The surface this nanobody covers is helical, a mixture of aromatic, small and charged side chains on the cellobiose-specific IIA component of a Mycoplasmatota PTS system. All structures and binding outcomes here come from computation, not from experiment.

Target sequence: MAKTWNFEEISFTIIAFAGEAKGHAMGAINAAKNGRFEEAENLIEEAEKSILTAEKTHMDIVSAEAGGEKITFPILFIHAEDQLLTTQTIILLAKEFIDVYKKIGK

Starting nanobody: EVQLVESGGGVVQPGRSLRLSCAASGFTFSSYALHWVRQAPGKGLEWIGNIGRYDNAYYNPSLKSLVTISRDDSTNTLYLQMNSLRAEDTAIYYCARPEKDEPPKIYWGKGTLVTVSS

Predicted complex (target, then binder):
């Protein structure tokens, strides 16, 4: 039972879950801006769950290539990796923005 | 129960604009990021873009100047505005919603066909 890779579908899966995580992270910033800090922290937690799904999907491909499987990557996969990495950065910054809003009281 | 139904496809002339809709039901629409994807005849999937819960939209760089994604949470509707259509934009257009599950899955609409032809 050889594993068959549909790289368009896999790439879209990474983009989809990174996009969900990005939405949660941006929502967290908005919540913190408006003083809803418990909501902001919950949204960061949700962002981290969603980005983990994207990260696991990405690692499955990395593991297959490291195991010697010849893989041709479509342009969509390169974009998926860009979305994954930028979303990781957005989550880190959203956490910092929450701390800033807490410190300035509003 | 989750349903996504695209509409607004059809035959259009090159250079014209077209707005597609995706009617959503069976879930809390405002809680999810939503995506547009297309598939030209005989080709793989091409991601067009997404829009998050807070109207933050992101696009495939090759399409960025040609498309706009929006959402209306009051009517549970996702939109794709396409401008300056060309023959290469002929495709089936799908909306999609990711679901955190194990394994993760994506709910797909049935698609709507857009044909750009003189």
């Amino acid at each position: 039972m050889a594993k068959t890779w549909n790289f368009e579908e896999i790439s879209f899966t990474i983009i989809a879950f990174a996009g969900e995580a990005k939405g949660h992270a941006m929502g967290a910033i908005n919540a913190a801006k408006n003083g809803r800090f418990e909501e902001a922290e919950n949204l960061i937690e949700e962002a981290e769950k969603s980005i983990l799904t994207a990260e696991k999907t990405h690692m499955d491909i990395v593991s297959a290539e490291a195991g010697g499987e010849k893989i041709t990557f479509p342009i969509l996969f390169i974009h998926a990796e860009d979305q994954l990495l930028t979303t990781q950065t957005i989550i880190l910054l959203a956490k910092e923005f929450i701390d800033v809003y807490k410190k300035i009281g509003k | 129960e989750v349903q996504l139904v695209e509409s607004g496809g059809g035959v259009v002339q090159p250079g014209r604009s077209l707005r597609l809709s995706c009617a959503a039901s069976g879930f809390t629409f405002s809680s999810y990021a939503l995506h547009w994807v297309r598939q030209a005849p005989g080709k793989g999937l091409e991601w067009i873009g997404n829009i998050g819960r807070y109207d933050n939209a992101y696009y495939n760089p090759s399409l960025k100047s040609l498309v706009t994604i929006s959402r209306d949470d009051s009517t549970n509707t996702l939109y794709l505005q396409m401008n300056s259509l060309r023959a290469e934009d002929t495709a089936i257009y799908y909306c999609a919603r990711p679901e955190k599950d194990e394994p993760p899955k994506i709910y797909w609409g049935k698609g709507t066909l857009v044909t750009v032809s003189s």

Numbering runs sequentially along each chain rather than following an antibody scheme. Each round makes replacements in the running best. At first that is the starting nanobody, which cannot be placed reliably on the target.

## Round 1

Q: What does Y54R+K100F, spanning the binder's CDR2 and CDR3 loops, do?

A: The pair is expected to hurt. It trades a ring for a positive charge in CDR2 and does the reverse in CDR3. Neither design has a dependable pose, so no contact explains the loss.

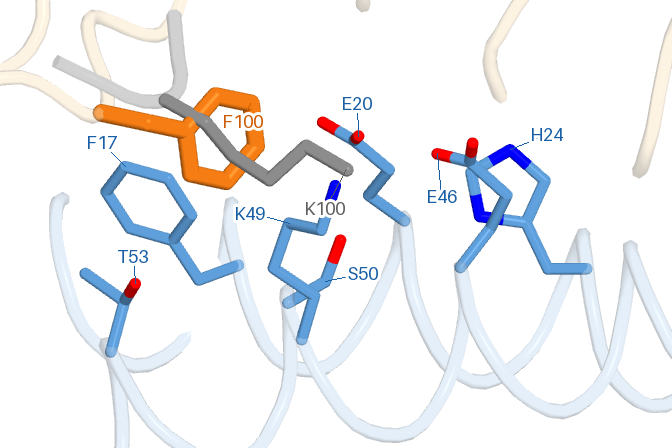
K100F is shown with the old side chain gray, the new one orange and target residues blue, including Phe17, Glu20 and Lys49. In every panel, a dashed line is a polar contact in that particular model; the text counts only contacts that most of the models share.

## Round 2

Q: How does P104S, in CDR3, fare?

A: Predicted affinity decreases. Proline restricts the backbone while serine leaves it freer, so the loop may lose a useful shape, although no reliable contacts confirm this.

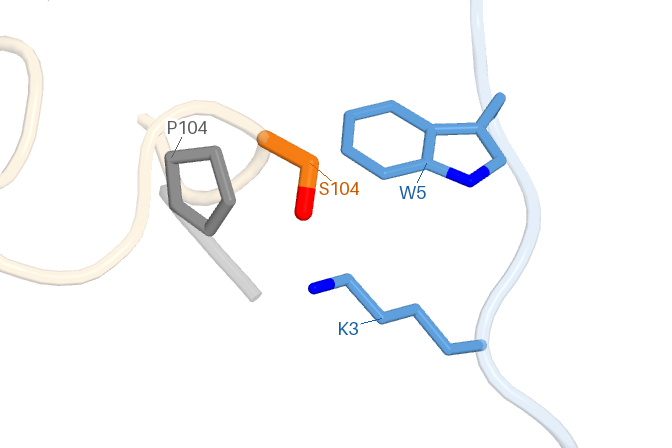
P104S appears near target Lys3 and Trp5, with the old binder overlaid on the new pose.

## Round 3

Q: What follows from I106Y, near the end of CDR3?

A: It is predicted to be deleterious. A branched aliphatic side chain becomes a larger ring with a hydroxyl. The bulk may fit poorly, but the placement is too uncertain to tell.

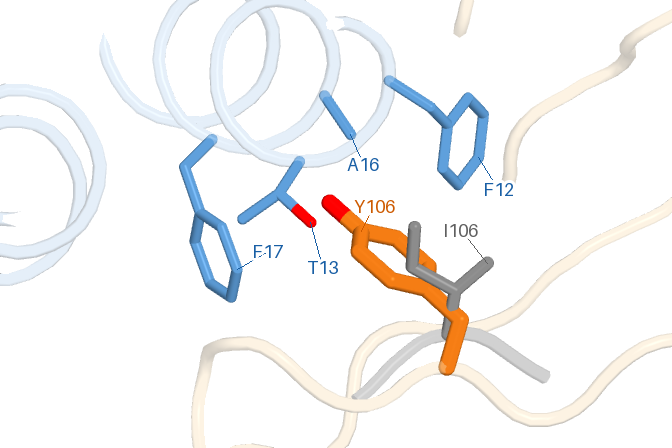
I106Y is drawn with target Phe12, Thr13, Ala16 and Phe17.

## Round 4

Q: N50R puts a long, positive side chain at the start of CDR2. What happens?

A: Predicted affinity is lower. Arginine needs more room than asparagine, but without a settled pose its size and charge cannot be told apart as causes.

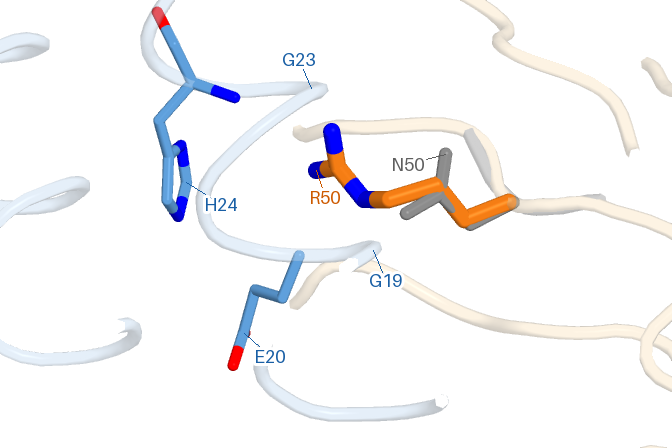
N50R is overlaid near target Gly19, Glu20, Gly23 and His24.

## Round 5

Q: How does Y54K+K100F, in CDR2 and CDR3, compare with the running best?

A: It is expected to hurt. Lysine and arginine at binder position 54 give the same kind of result, but both come with K100F, so either site could be responsible.

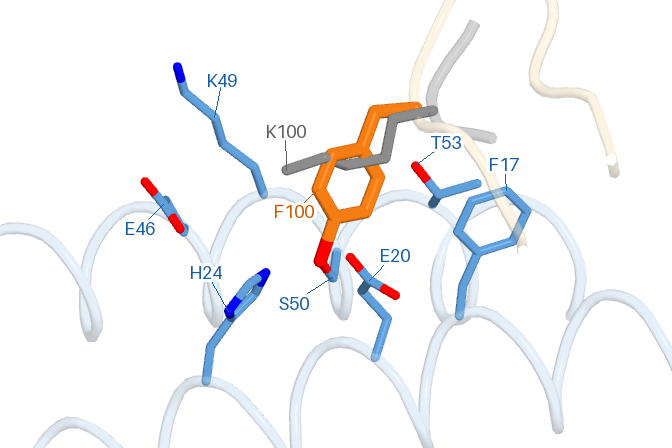
K100F is shown among target residues including Phe17, Glu20, Lys49 and Ser50.

## Round 6

Q: What is the effect of N56S in CDR2?

A: It is predicted to be neutral and is not carried forward. Both side chains are small and can form hydrogen bonds, which may make them interchangeable in this poorly placed binder.

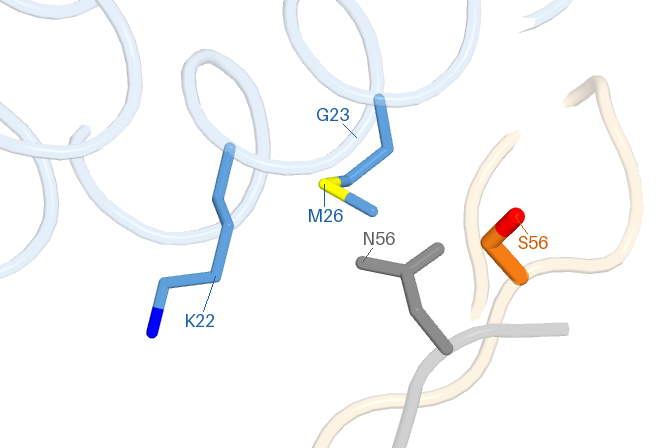
N56S appears with target Lys22, Gly23 and Met26.

## Round 7

Q: What happens when CDR2 and CDR3 change together in Y54R+P104S?

A: Predicted affinity decreases. P104S is already unfavorable alone, and adding arginine does not rescue it. The pose remains unclear, as does the arginine's own contribution.

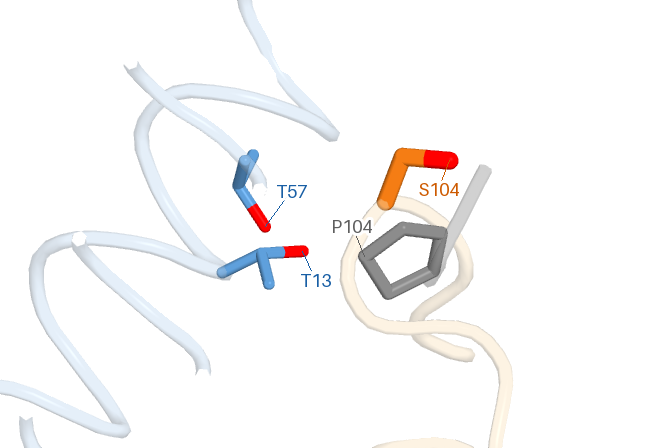
An overlay shows P104S with target Thr13 and Thr57.

## Round 8

Q: P104H brings a polar aromatic ring into CDR3. How does it do?

A: The replacement is predicted to be deleterious. Unlike proline's ring, histidine's does not tie back to the backbone, so lost rigidity is again a possible cause.

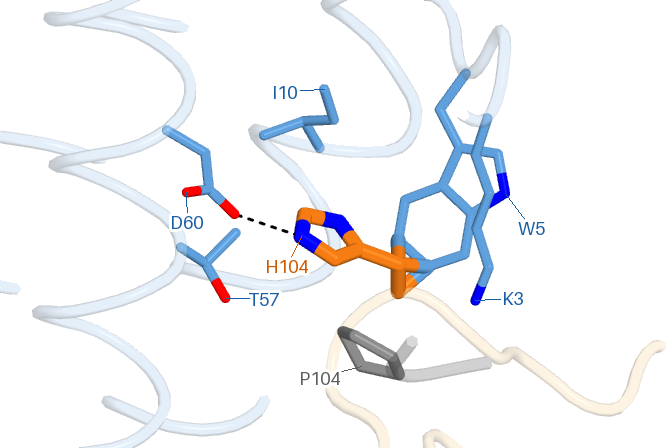
P104H is overlaid near target residues including Trp5, Ile10 and Asp60.

## Round 9

Q: What does A33I+P98I, in CDR1 and CDR3, produce?

A: Predicted affinity is lower. Both positions gain hydrophobic bulk that branches close to the backbone. Either might crowd its neighbors, but there are no trustworthy contacts to check.

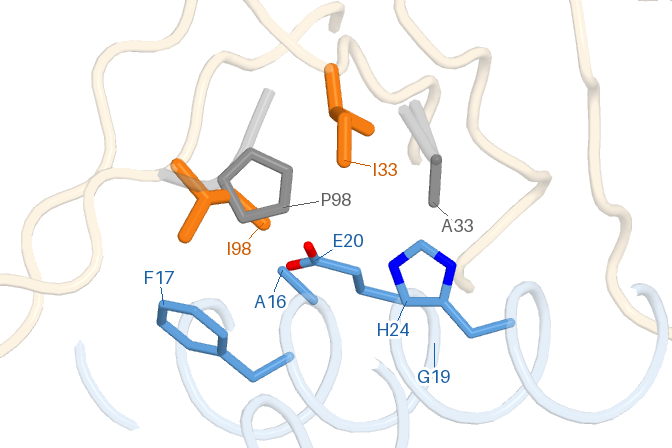
A33I and P98I are drawn with target residues including Ala16, Phe17 and Glu20.

## Round 10

Q: R53S+P104T gives CDR2 and CDR3 a small hydroxyl side chain each. What results?

A: This combination is expected to hurt. The binder gives up a positive charge and a backbone restraint at once, and the uncertain pose leaves their effects unresolved.

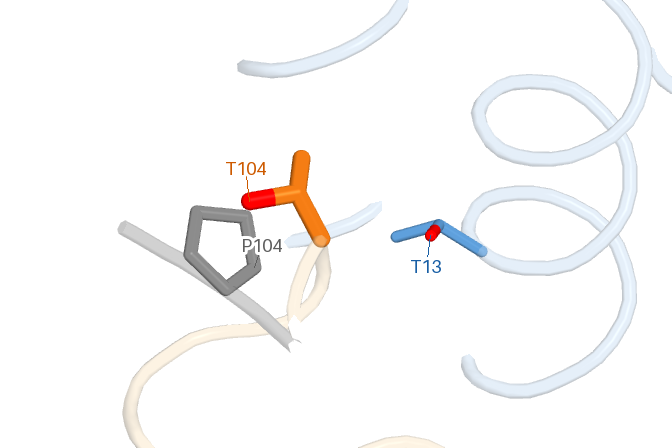
An overlay shows P104T beside target Thr13.

## Round 11

Q: How does the nonpolar CDR3 replacement P104L fare?

A: Predicted affinity decreases. Serine, histidine and leucine differ widely, yet each is unfavorable here on its own. That suggests proline's geometry matters more than hydrophobicity alone.

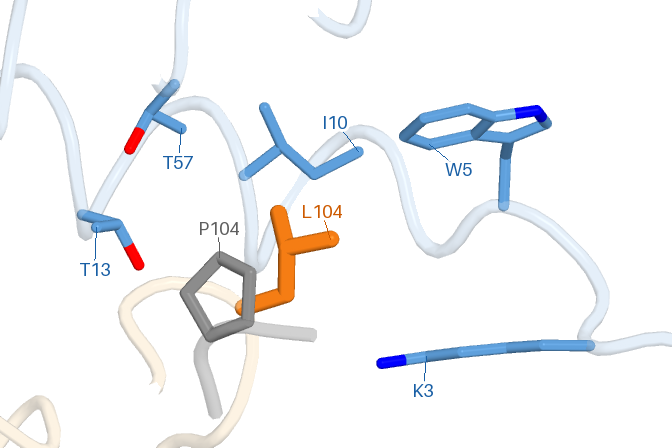
P104L is overlaid near target residues including Trp5, Ile10 and Thr13.

## Round 12

Q: What comes of H35Y+P98D, in CDR1 and CDR3?

A: The pair is predicted to be deleterious. One replacement enlarges a ring and the other swaps proline for a negative charge. With no secure placement, neither can be singled out.

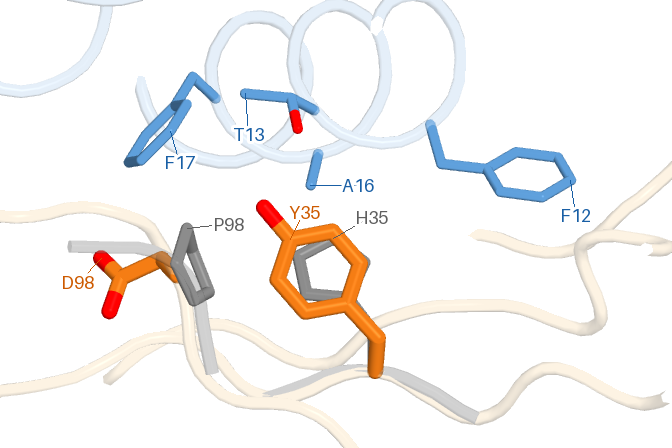
H35Y and P98D are overlaid with target Phe12, Thr13, Ala16 and Phe17.

## Round 13

Q: E99W exchanges an acid in CDR3 for a large aromatic group. What is the outcome?

A: It is expected to hurt. Tryptophan may be too bulky, or the negative charge may be useful. The modelled complex is too uncertain to decide.

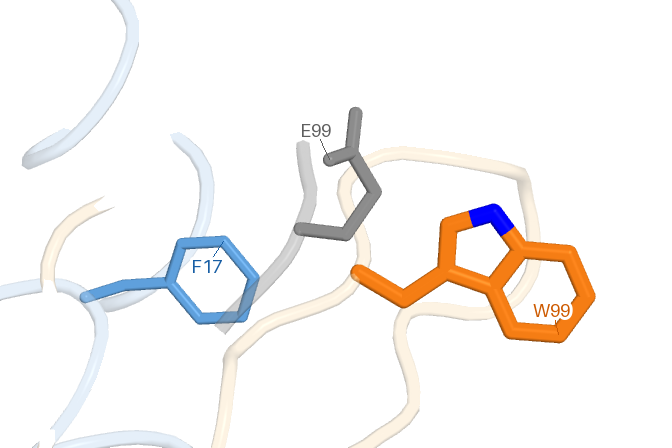
E99W is shown with target Phe17.

## Round 14

Q: What does H35Y do alone in CDR1?

A: Predicted affinity is lower, so this replacement is unfavorable even without P98D. Histidine's smaller ring or its hydrogen-bonding nitrogens may suit the site better. The starting nanobody is still the running best.

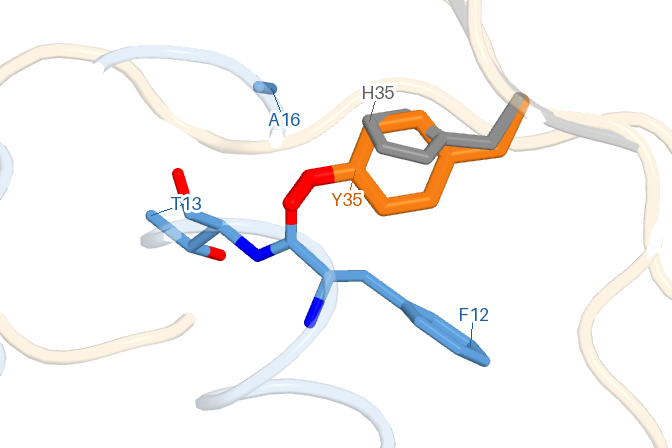
An overlay shows H35Y with target Phe12, Thr13 and Ala16.

## Round 15

Q: E99D exchanges an acid in CDR3 for a shorter one. What is the outcome?

A: Predicted affinity increases greatly, and this design becomes the running best. The binder now takes a well-defined position on the target.

Its Asp99 only grazes target Phe17, so direct contact does not explain the gain. Aspartate keeps glutamate's charge but holds it one methylene closer to the backbone, which may favor a CDR3 shape that lets neighboring residues engage. A preference for a compact acid would also fit the tryptophan result.

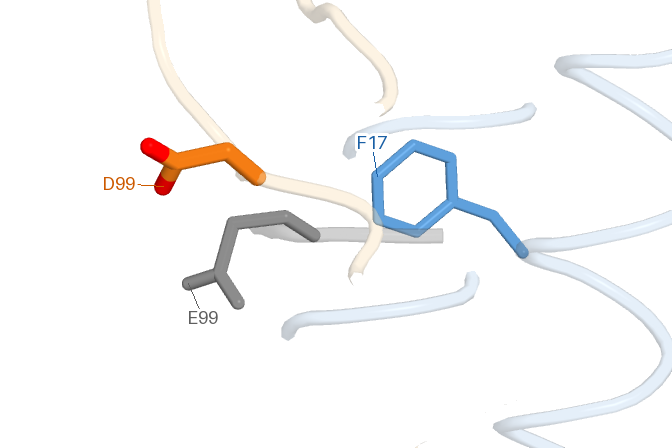
E99D is shown with target Phe17.

## Round 16

Q: With E99D in place, how does D55G in CDR2 fare?

A: It is predicted to be strongly deleterious and is dropped. Neither aspartate nor glycine at this position touches the target consistently, so the effect appears indirect.

Binder Tyr54 loses its packing against target Glu39 and its hydrogen bond to target Asn42, and binder Trp47 leaves target Ala16. A new backbone hydrogen bond between binder Leu45 and target Glu8 does not compensate, nor does binder Ile106 meeting target Thr13. Glycine may loosen the loop that presents Tyr54.

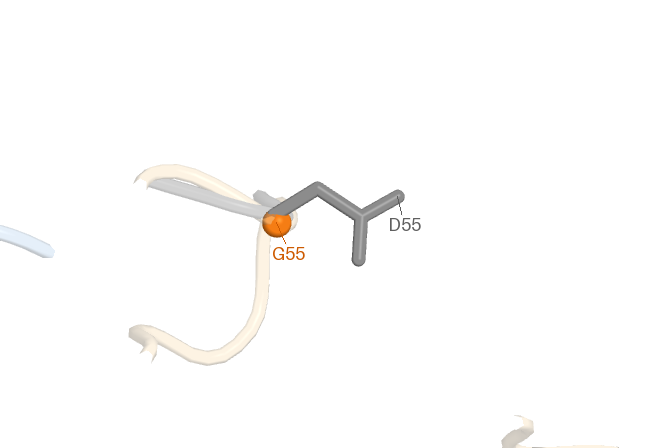
D55G is shown in an overlay, with no target residue close enough to draw.

## Round 17

Q: What does S31D+P98L, in CDR1 and CDR3, do to the running best?

A: The pair is expected to help, and both replacements are carried forward. Binder position 31 makes no lasting target contact before or after. Binder Pro98 rests on target Phe17, whereas Leu98 also reaches target Ala16 and Glu20. Elsewhere, binder Arg53 loses its packing against target Glu46, although the two form a salt bridge in the new design.

Leucine's broader coverage of the helix is a plausible source of the gain, but no variant separates it from S31D. The earlier isoleucine and aspartate at position 98 come with other partners and without E99D, so they offer no clean comparison.

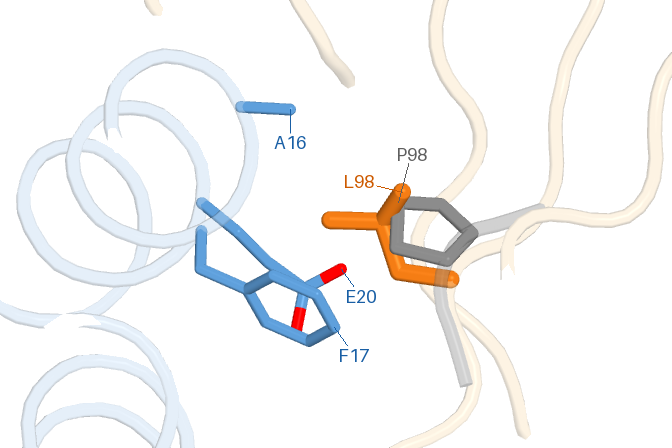
P98L is drawn with target Ala16, Phe17 and Glu20.

## Round 18

Q: P104Q+I106T makes two CDR3 positions polar. What follows?

A: Predicted affinity decreases sharply, and the running best stands. Binder Pro104 lies against target Thr13, Phe17 and Thr53, while Gln104 instead hydrogen-bonds to target Asp60. Binder Thr106 keeps isoleucine's contact with target Phe12 and adds a hydrogen bond to target Thr13.

The binder also moves. Its Leu45, Ala96 and Pro103 gain packing against target Leu76, Phe12 and Thr53, respectively. However, its His35 loses a hydrogen bond to target Glu20, its Trp47 leaves target Phe12, and its Tyr54 leaves target Glu39. The new polar contacts seem a poor exchange for the original fit. Losing proline is consistent with earlier rounds, but I106T may contribute too.

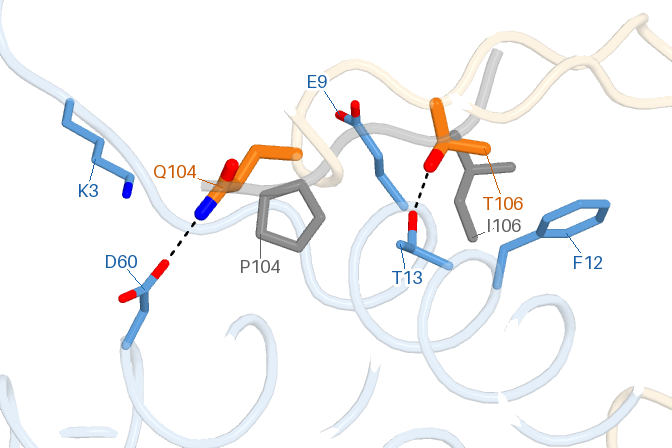
P104Q and I106T are overlaid with target residues including Phe12, Thr13 and Asp60.

## Round 19

Q: What is the effect of Y54G in CDR2?

A: Predicted affinity is much lower, and the replacement is not kept. Binder Tyr54 leans on target Glu39 and Leu43 and hydrogen-bonds to target Asn42. Glycine holds no stable contact.

The pose changes as well. Binder Ala33 leaves target Glu20, binder Trp47 slides from target Phe12 and Ile15 to Glu20 and Gly23, and binder Leu45 picks up target Ile15. Tyrosine, which offers both a packing surface and a polar group, probably anchors this edge of the interface, though glycine's flexibility could also matter.

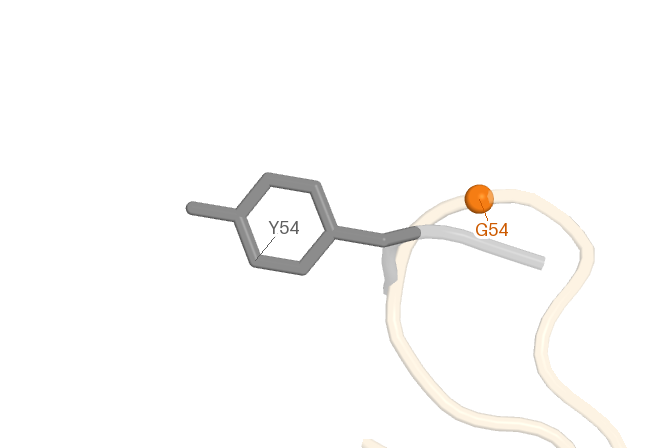
Y54G is shown in an overlay, with no target residue close enough to draw.

## What the predictions favor

The overall best design comes from round 17 and carries S31D+P98L+E99D. Its interface is modelled with confidence, and its predicted affinity is far higher than that of the start.

Final nanobody: EVQLVESGGGVVQPGRSLRLSCAASGFTFSDYALHWVRQAPGKGLEWIGNIGRYDNAYYNPSLKSLVTISRDDSTNTLYLQMNSLRAEDTAIYYCARLDKDEPPKIYWGKGTLVTVSS

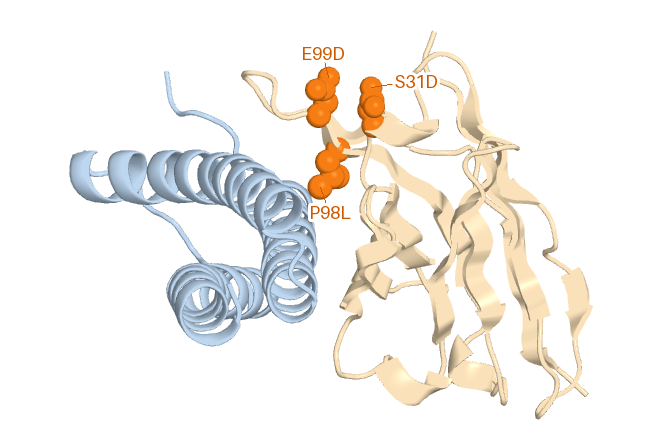
The whole final complex has the target in pale blue, the binder in pale orange and the side chains that differ from the start as orange spheres.

The predictions favor nonpolar cover for the target's Phe12 and Phe17. Binder framework residues Val37, Leu45, Trp47 and Trp108 gather around Phe12 with CDR3's Ile106. Binder Leu98, Lys100 and Pro104 cover Phe17.

Around this core, the favored design matches the target's charged and polar groups. Target Glu20 takes a hydrogen bond from binder His35 and a salt bridge from binder Lys100, with binder Ala33 packed alongside. Binder Arg53 and Glu102 pair with target Glu46 and Lys56, respectively. In CDR2, Tyr54 meets target Glu39, Asn42 and Leu43, Asn56 hydrogen-bonds to target His24 and the Gly23 backbone, and Tyr58 lies over target Lys22, Gly23 and Met26. Several of these positions are never varied alone, so their roles rest on the modelled structure.

Loop shape appears to matter too. In the binder, the predictions favor a short acid at 99, proline at 104 and aspartate at 55, even though the two acids make little or no target contact. They argue against glycine at 54 or 55, tyrosine at 35 or 106, arginine at 50, tryptophan at 99, and trading CDR3's nonpolar packing for new hydrogen bonds.